# Editing a minibinder against proteasome chaperone 3

The target was proteasome chaperone 3 from Cyberlindnera fabianii.

Target sequence: MSLNATKTITEVLQGREISVQSVDFADKHLLFVRVDGEADTTFDVKAPDANTMLQLQLGGQSAAEDFTCEKTCLIGQNTNLKLGIAVNQIAKVLYTNSESRNLVISISSKLFASPSSGNEFETLVDLLQLVKRVIT

Starting binder sequence: SLPEATQDRQVEPARELVESYIAYKRKHGVSESFRKSFLFDLAQLGPVLGPRQRERLRRILAQD

Computed backbone of the complex, before any changes:
Amino acid sequence: MSLNATKTITEVLQGREISVQSVDFADKHLLFVRVDGEADTTFDVKAPDANTMLQLQLGGQSAAEDFTCEKTCLIGQNTNLKLGIAVNQIAKVLYTNSESRNLVISISSKLFASPSSGNEFETLVDLLQLVKRVIT
Amino acid sequence: SLPEATQDRQVEPARELVESYIAYKRKHGVSESFRKSFLFDLAQLGPVLGPRQRERLRRILAQD
């Protein structure tokens, strides 16, 4: 049994401690997105088919404009629309940066807690930057 | 709270995200590629939203 590579980046964003942890397995990429140390929702994201994968890798950000991922909620509530969009955007980041494996992501619904504070998109942007940093 | 007041305060999550996007875009800008990517994801929500929320979302996005 071998240990897989692990990288974690933690920042305080909008007064909350947000960490992104990436764990490499041979057959999947595991991500944790925790708020104040906790994550409560887990998605399984299927890697794009070979043609889509090639287009994402050749076209980069522009090719991701109309990409959508196939995802299944394994743990937690699958009705959180904001989390669903966040996961799809995270998948776009991974798959435009040479990822080829399925993604398992555990993510905190506290990223977008009710009632809204109006910072949801800024949170999404900051999160995507953390993901980019953790996978490079 | 009163039923009508409660209904008036129940903000649909997609609308909250879109309003946050508009505010962010006005303040910081958003690359055209990222805007298109985000708007595409929002369009995929159409089947899960109710008719009222779809029309509200459409009107807000038309301002963009």

All structures and outcomes described here were predicted by computation, and none was measured experimentally.

1. The first candidate carried Q10L, in binder helix 1, where glutamine had no steady contact with the target. Were the binder to take on this edit, the predicted result would be a large improvement in binding. Leucine grazed target T79 and L81, while binder V30 and L42 gained contacts with target F121 and I85, respectively. A nonpolar side chain near L81 may have helped the helices seat better. This candidate became the reference.

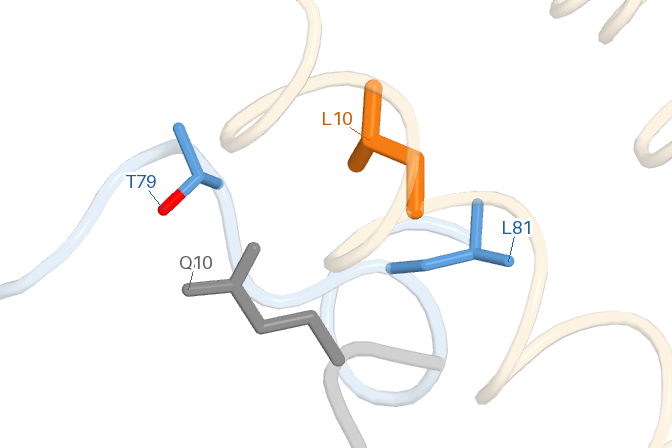
Q10L near target T79 and L81, with the old binder overlaid on the new pose (old side chain gray, new orange, target residues blue). These views use one predicted model apiece and draw its polar contacts as dashes; only those that persist from model to model count as bonds in the text.

2. Y21F removed the hydroxyl from a ring resting on target F121. Placed in the reference, the edit seemed inconsequential for predicted binding. Phenylalanine kept the contact, suggesting that the hydroxyl contributed little. The reference stood.

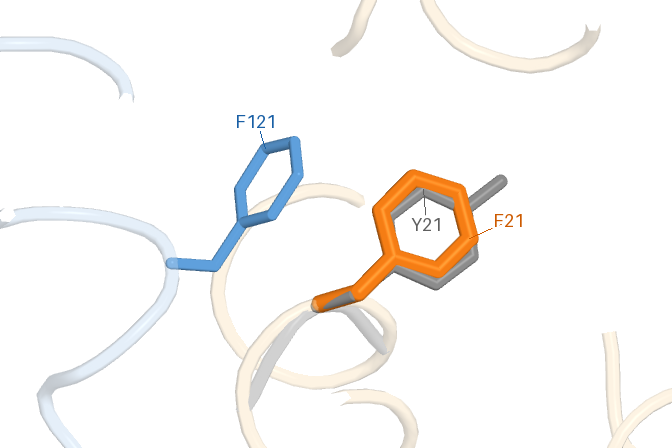
Y21F beside target F121.

3. A14L, S20G, Q44R and L45I came together. Binder S20 had hydrogen-bonded to the target backbone at G118, E120 and F121; A14 and Q44 had brushed target L81 and T68, respectively, and L45 had rested on L81. Predicted affinity turned out far lower, and the edits were dropped. Glycine made only a backbone bond to target N119, arginine approached the like-charged target K71, and binder E16 lost its salt bridge to target K82. These polar costs probably outweighed the added packing of L14 and I45.

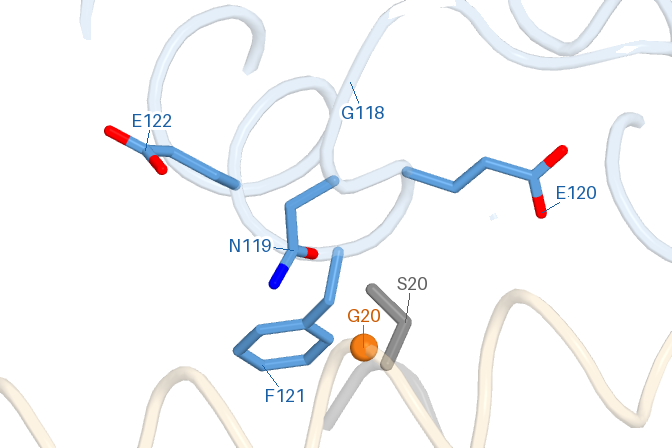
S20G beside target G118 through E122.

4. The next candidate combined A14Y, L17W, Y21L and D41T. Binder A14 had grazed target L81, L17 had met I85 and E120, and Y21 had met F121; D41 had hydrogen-bonded to target Q89 and paired with K92. Modelled binding moved sharply downward relative to the reference, which was kept. The binder could not be placed reliably, so no contacts explained the loss.

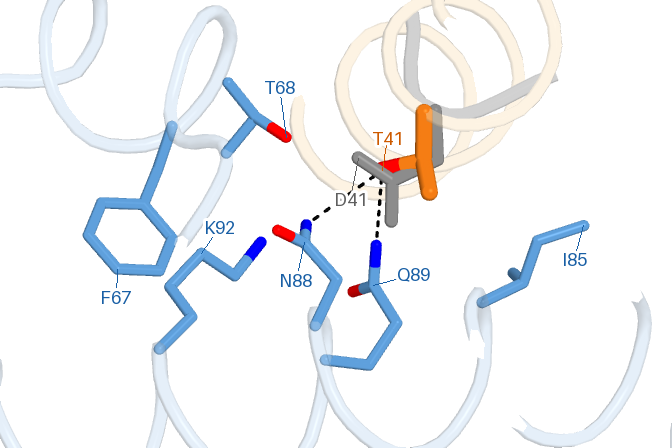
D41T with target I85, N88, Q89 and K92.

5. L45I was tried alone, in binder helix 2 against target L81. Were the binder to adopt it, essentially no change in binding would be expected. Isoleucine kept the same contact, making it an unlikely sole cause of the loss in candidate 3. The reference retained leucine.

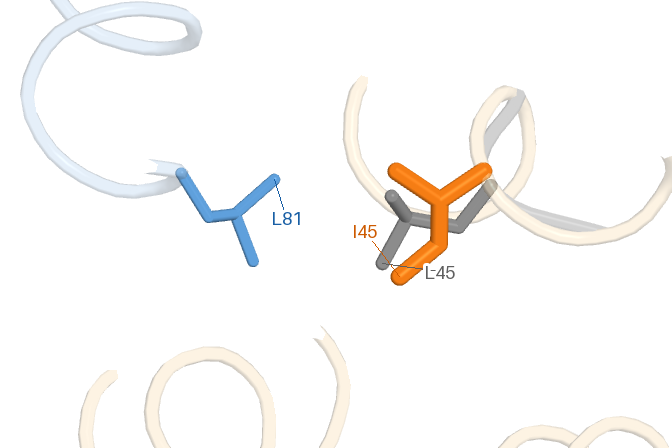
L45I beside target L81.

6. T6I, P13A, L17F and Y21F all altered helix 1. Binder T6 had brushed target T79, P13 had met L81 and K82, L17 had met I85 and E120, and Y21 had met F121. The set appeared favorable to predicted binding. F17 kept leucine's partners and also reached target K82, F112, F121 and L124, while the other edited positions kept theirs. The larger ring plausibly filled a hydrophobic recess, and alanine generally suits helices better than proline, but neither edit was isolated. All four entered the new reference.

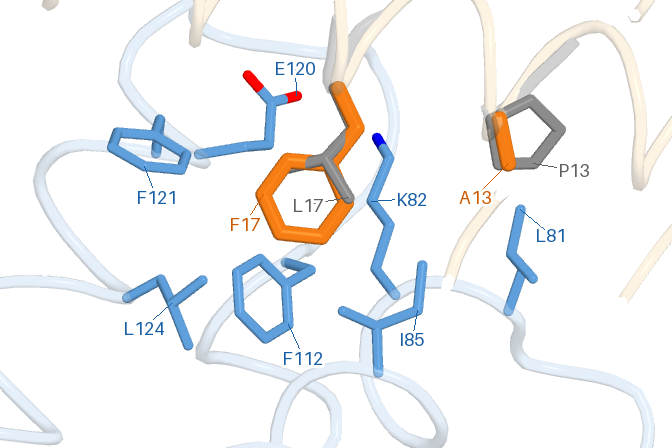
L17F and P13A among target L81, K82, I85, F112, E120, F121 and L124.

7. S33M replaced a serine hydrogen-bonded to target E65 and the Q61 backbone. Computed affinity came out about the same, and the reference stood. Methionine lay against target Q61, S62 and E65, perhaps making up in packing what it lost in hydrogen bonds.

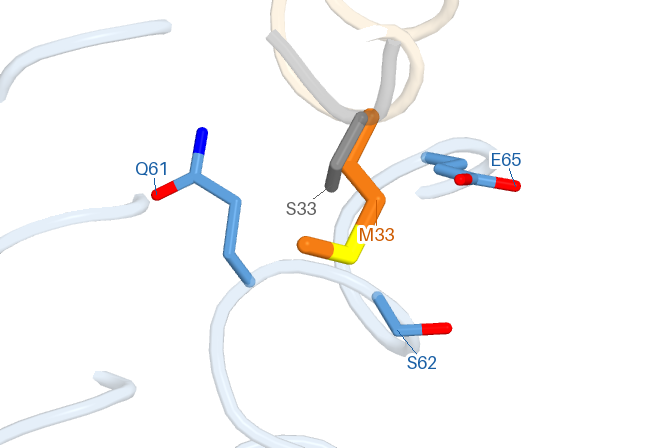
S33M with target Q61, S62 and E65.

8. F17I, S37R, F40R and L42W followed. Binder F17 had occupied the recess by target F112, S37 had hydrogen-bonded to target Q89 and K92, and F40 and L42 had touched target D66 and I85, respectively. By prediction, binding fell far below that of the reference, and the set was discarded. No dependable arrangement emerged, so an underfilled recess or crowding by arginine and tryptophan remained only conjectures.

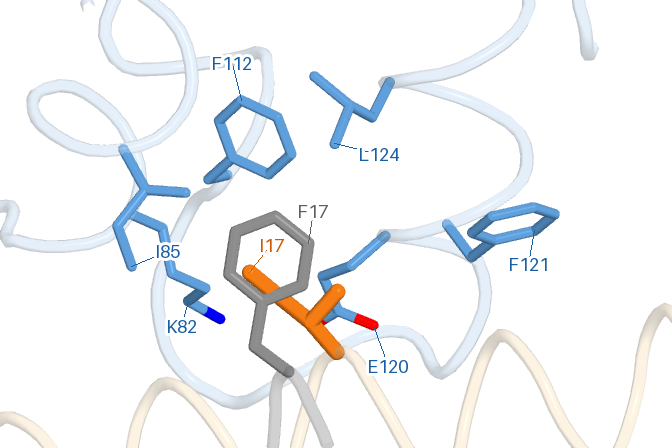
F17I among target K82, I85, F112, E120, F121 and L124.

9. Y24K replaced a ring that spanned target F121, E122 and V125. Were the binder to carry it, the predicted result would be a loss of binding. Lysine kept only the F121 contact and formed no salt bridge with E122, suggesting that a broad ring served this site better than a complementary charge. Tyrosine stayed.

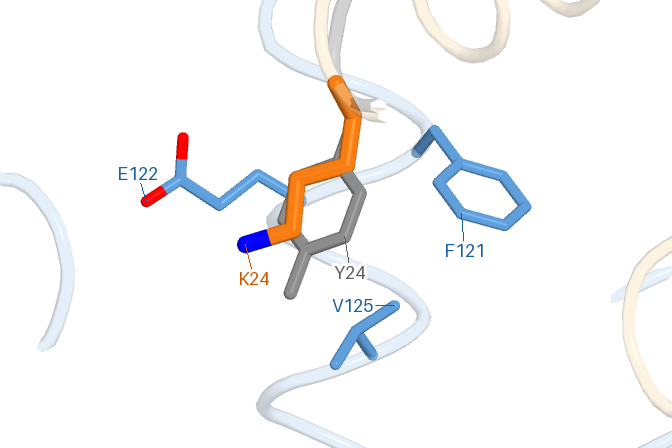
Y24K with target F121, E122 and V125.

10. This candidate carried E16K, F34K, F40K and D41A. Binder E16 and D41 had formed salt bridges with target K82 and K92, respectively; F34 had covered target F121, V125 and L128, and F40 had touched D66. The combination seemed strongly unfavorable to modelled binding and was dropped. Those salt bridges vanished, and K34 found no steady partner. K40 paired with target D66, apparently too little to offset the lost charge pairing and hydrophobic cover.

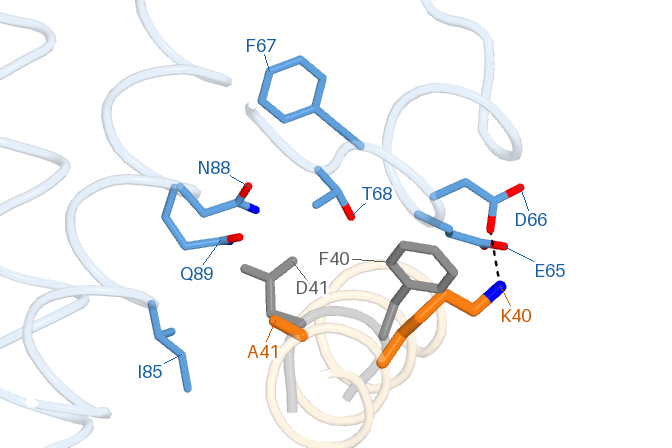
D41A and F40K with target E65 through T68, I85, N88 and Q89.

11. F40Y added a hydroxyl to the ring lying against target D66. Predicted affinity proved essentially unchanged. Tyrosine gained a hydrogen bond to the D66 backbone, which may merely have replaced one to water. The reference kept phenylalanine.

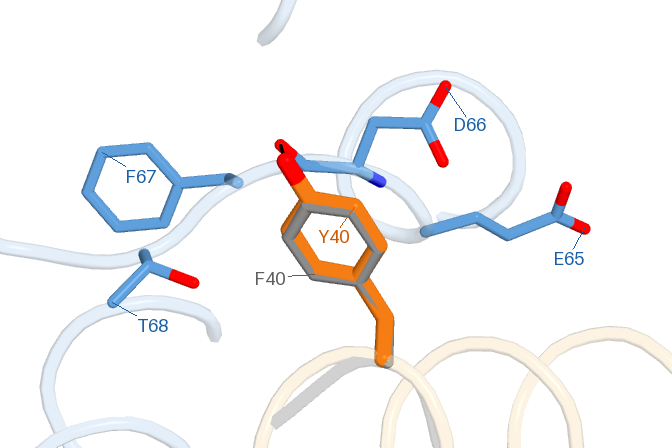
F40Y beside target E65 through T68.

12. I6F, S20T, S33D and F40N were combined. Binder I6 had grazed target T79, S20 had bonded to the backbone of G118, E120 and F121, S33 had bonded to Q61 and E65, and F40 had touched D66. Computed binding moved neither up nor down appreciably, and the reference stood. T20 kept only its bond to F121 and D33 lost serine's bonds, but F6 settled against target T79 and N40 bonded to the target E65 backbone. Gains and losses may have cancelled.

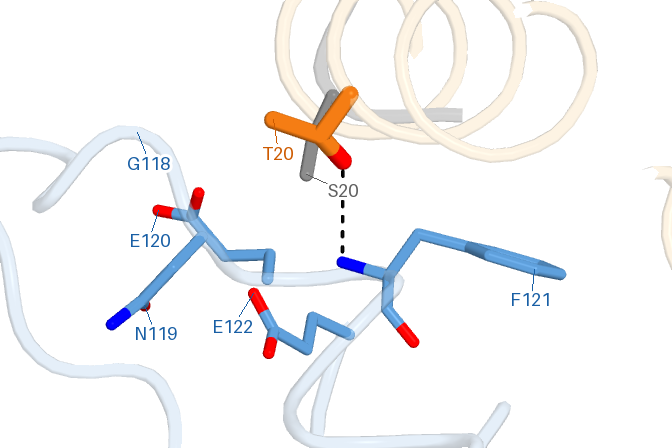
S20T beside target G118 through E122.

13. L10N, K36Y, F38S and F40R came next. Binder L10 had skimmed target T79 and L81, K36 and F40 had met E65 and D66, respectively, and F38 had lain against I85, F121 and L124. Were the binder to accept these edits, a large loss of binding would be expected. N10 still met target L81, but Y36 had no steady partner, and S38 and R40 made only glancing contacts. Losing the F38 ring from the hydrophobic patch was a plausible cause, though not an isolated one. None was kept.

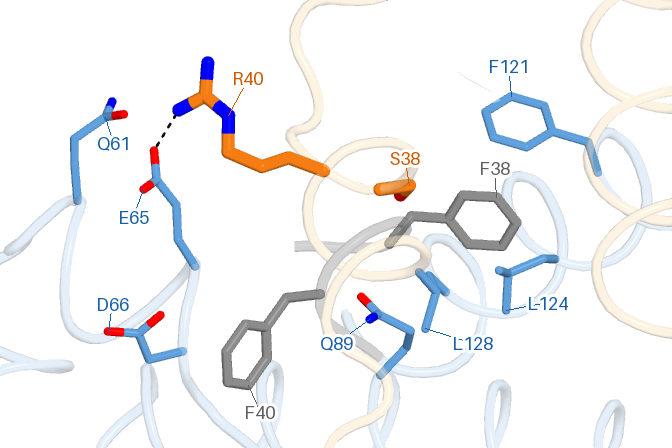
F38S and F40R with target E65, D66, Q89, F121 and L124.

14. K36M, S37A, D41L and L45E altered helix 2. Binder K36 had touched target E65, S37 and D41 had made polar bonds to target Q89 and K92, and L45 had covered L81. The set appeared highly unfavorable to predicted binding and was rejected. M36 and L41 still met target E65 and I85, respectively, but the polar bonds were gone, and E45 only skirted target K71 and L81. Leaving the target's polar groups without partners probably contributed.

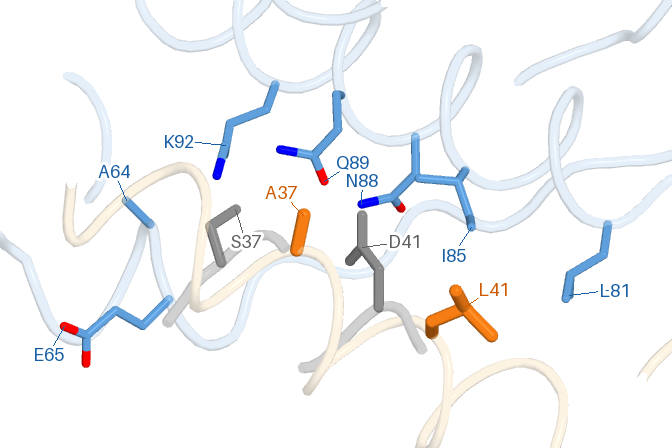
D41L and S37A with target I85, N88, Q89 and K92.

15. F40L replaced the ring beside target D66 with an aliphatic side chain. Modelled affinity turned out much the same, leaving the reference in place. Leucine touched target D66 and T68, although binder S33 lost its hydrogen bonds. Position 40 apparently did not require a ring.

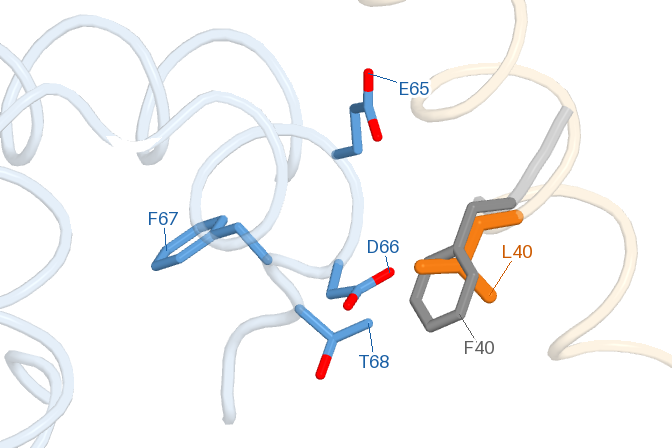
F40L beside target E65 through T68.

16. V18F, S33E, F34M and P47K were tried together. Binder V18 and P47 had lacked steady contacts, S33 had bonded to target Q61 and E65, and F34 had covered target F121, V125 and L128. Predicted binding stayed roughly level with the reference, which was retained. F18 and K47 remained unengaged, and E33 made only light contact. M34 met target F121, L124 and L128, probably preserving the cover that lysine had not supplied.

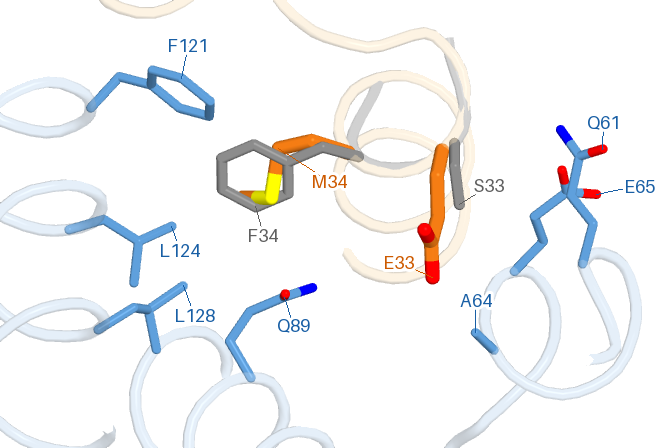
F34M and S33E with target Q61, A64, E65, F121, L124 and L128.

17. F21Y restored the original tyrosine against target F121. In the reference, it seemed immaterial to computed binding and was not adopted. The ring kept its contact and binder V30 again reached F121, so either aromatic residue appeared adequate.

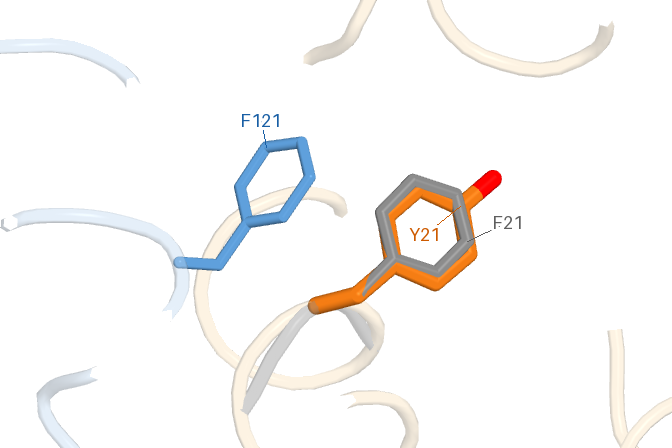
F21Y beside target F121.

The best design was candidate 6, carrying T6I, Q10L, P13A, L17F and Y21F. It was predicted to bind far better than the starting design, with a confidently modelled interface.

Final binder sequence: SLPEAIQDRLVEAAREFVESFIAYKRKHGVSESFRKSFLFDLAQLGPVLGPRQRERLRRILAQD

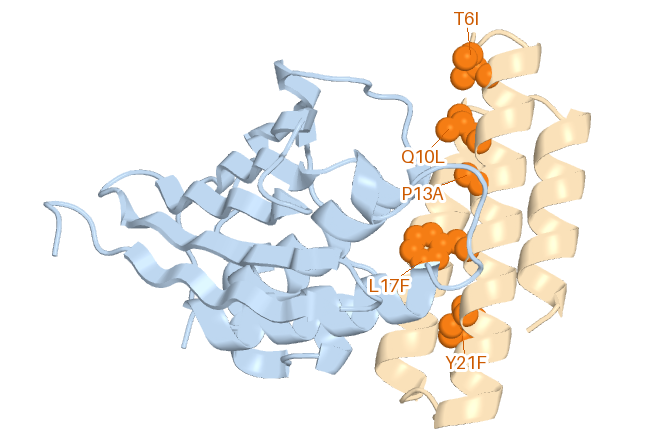
The final complex, with the target pale blue, the binder pale orange and side chains that differ from the start as orange spheres.

The predictions favored a binder that covered the target's hydrophobic surface, from L81 and I85 to F121 and L128, with large nonpolar side chains. Single edits supported leucine at binder position 10 and tyrosine at 24; combined edits pointed to phenylalanine at 17 and 38, and phenylalanine or methionine at 34. Position 21 accepted phenylalanine or tyrosine, and 45 leucine or isoleucine.

Around that surface, the favored designs kept polar partners, although the evidence came only from combined edits: a small hydroxyl residue at binder position 20 for the target backbone near F121, E16 for target K82, and S37 and D41 for target Q89 and K92. Binder positions 33 and 40 tolerated varied chemistry without gain. The predictions argued against placing charged or small polar residues on the hydrophobic surface, and against exchanging the polar network for nonpolar packing.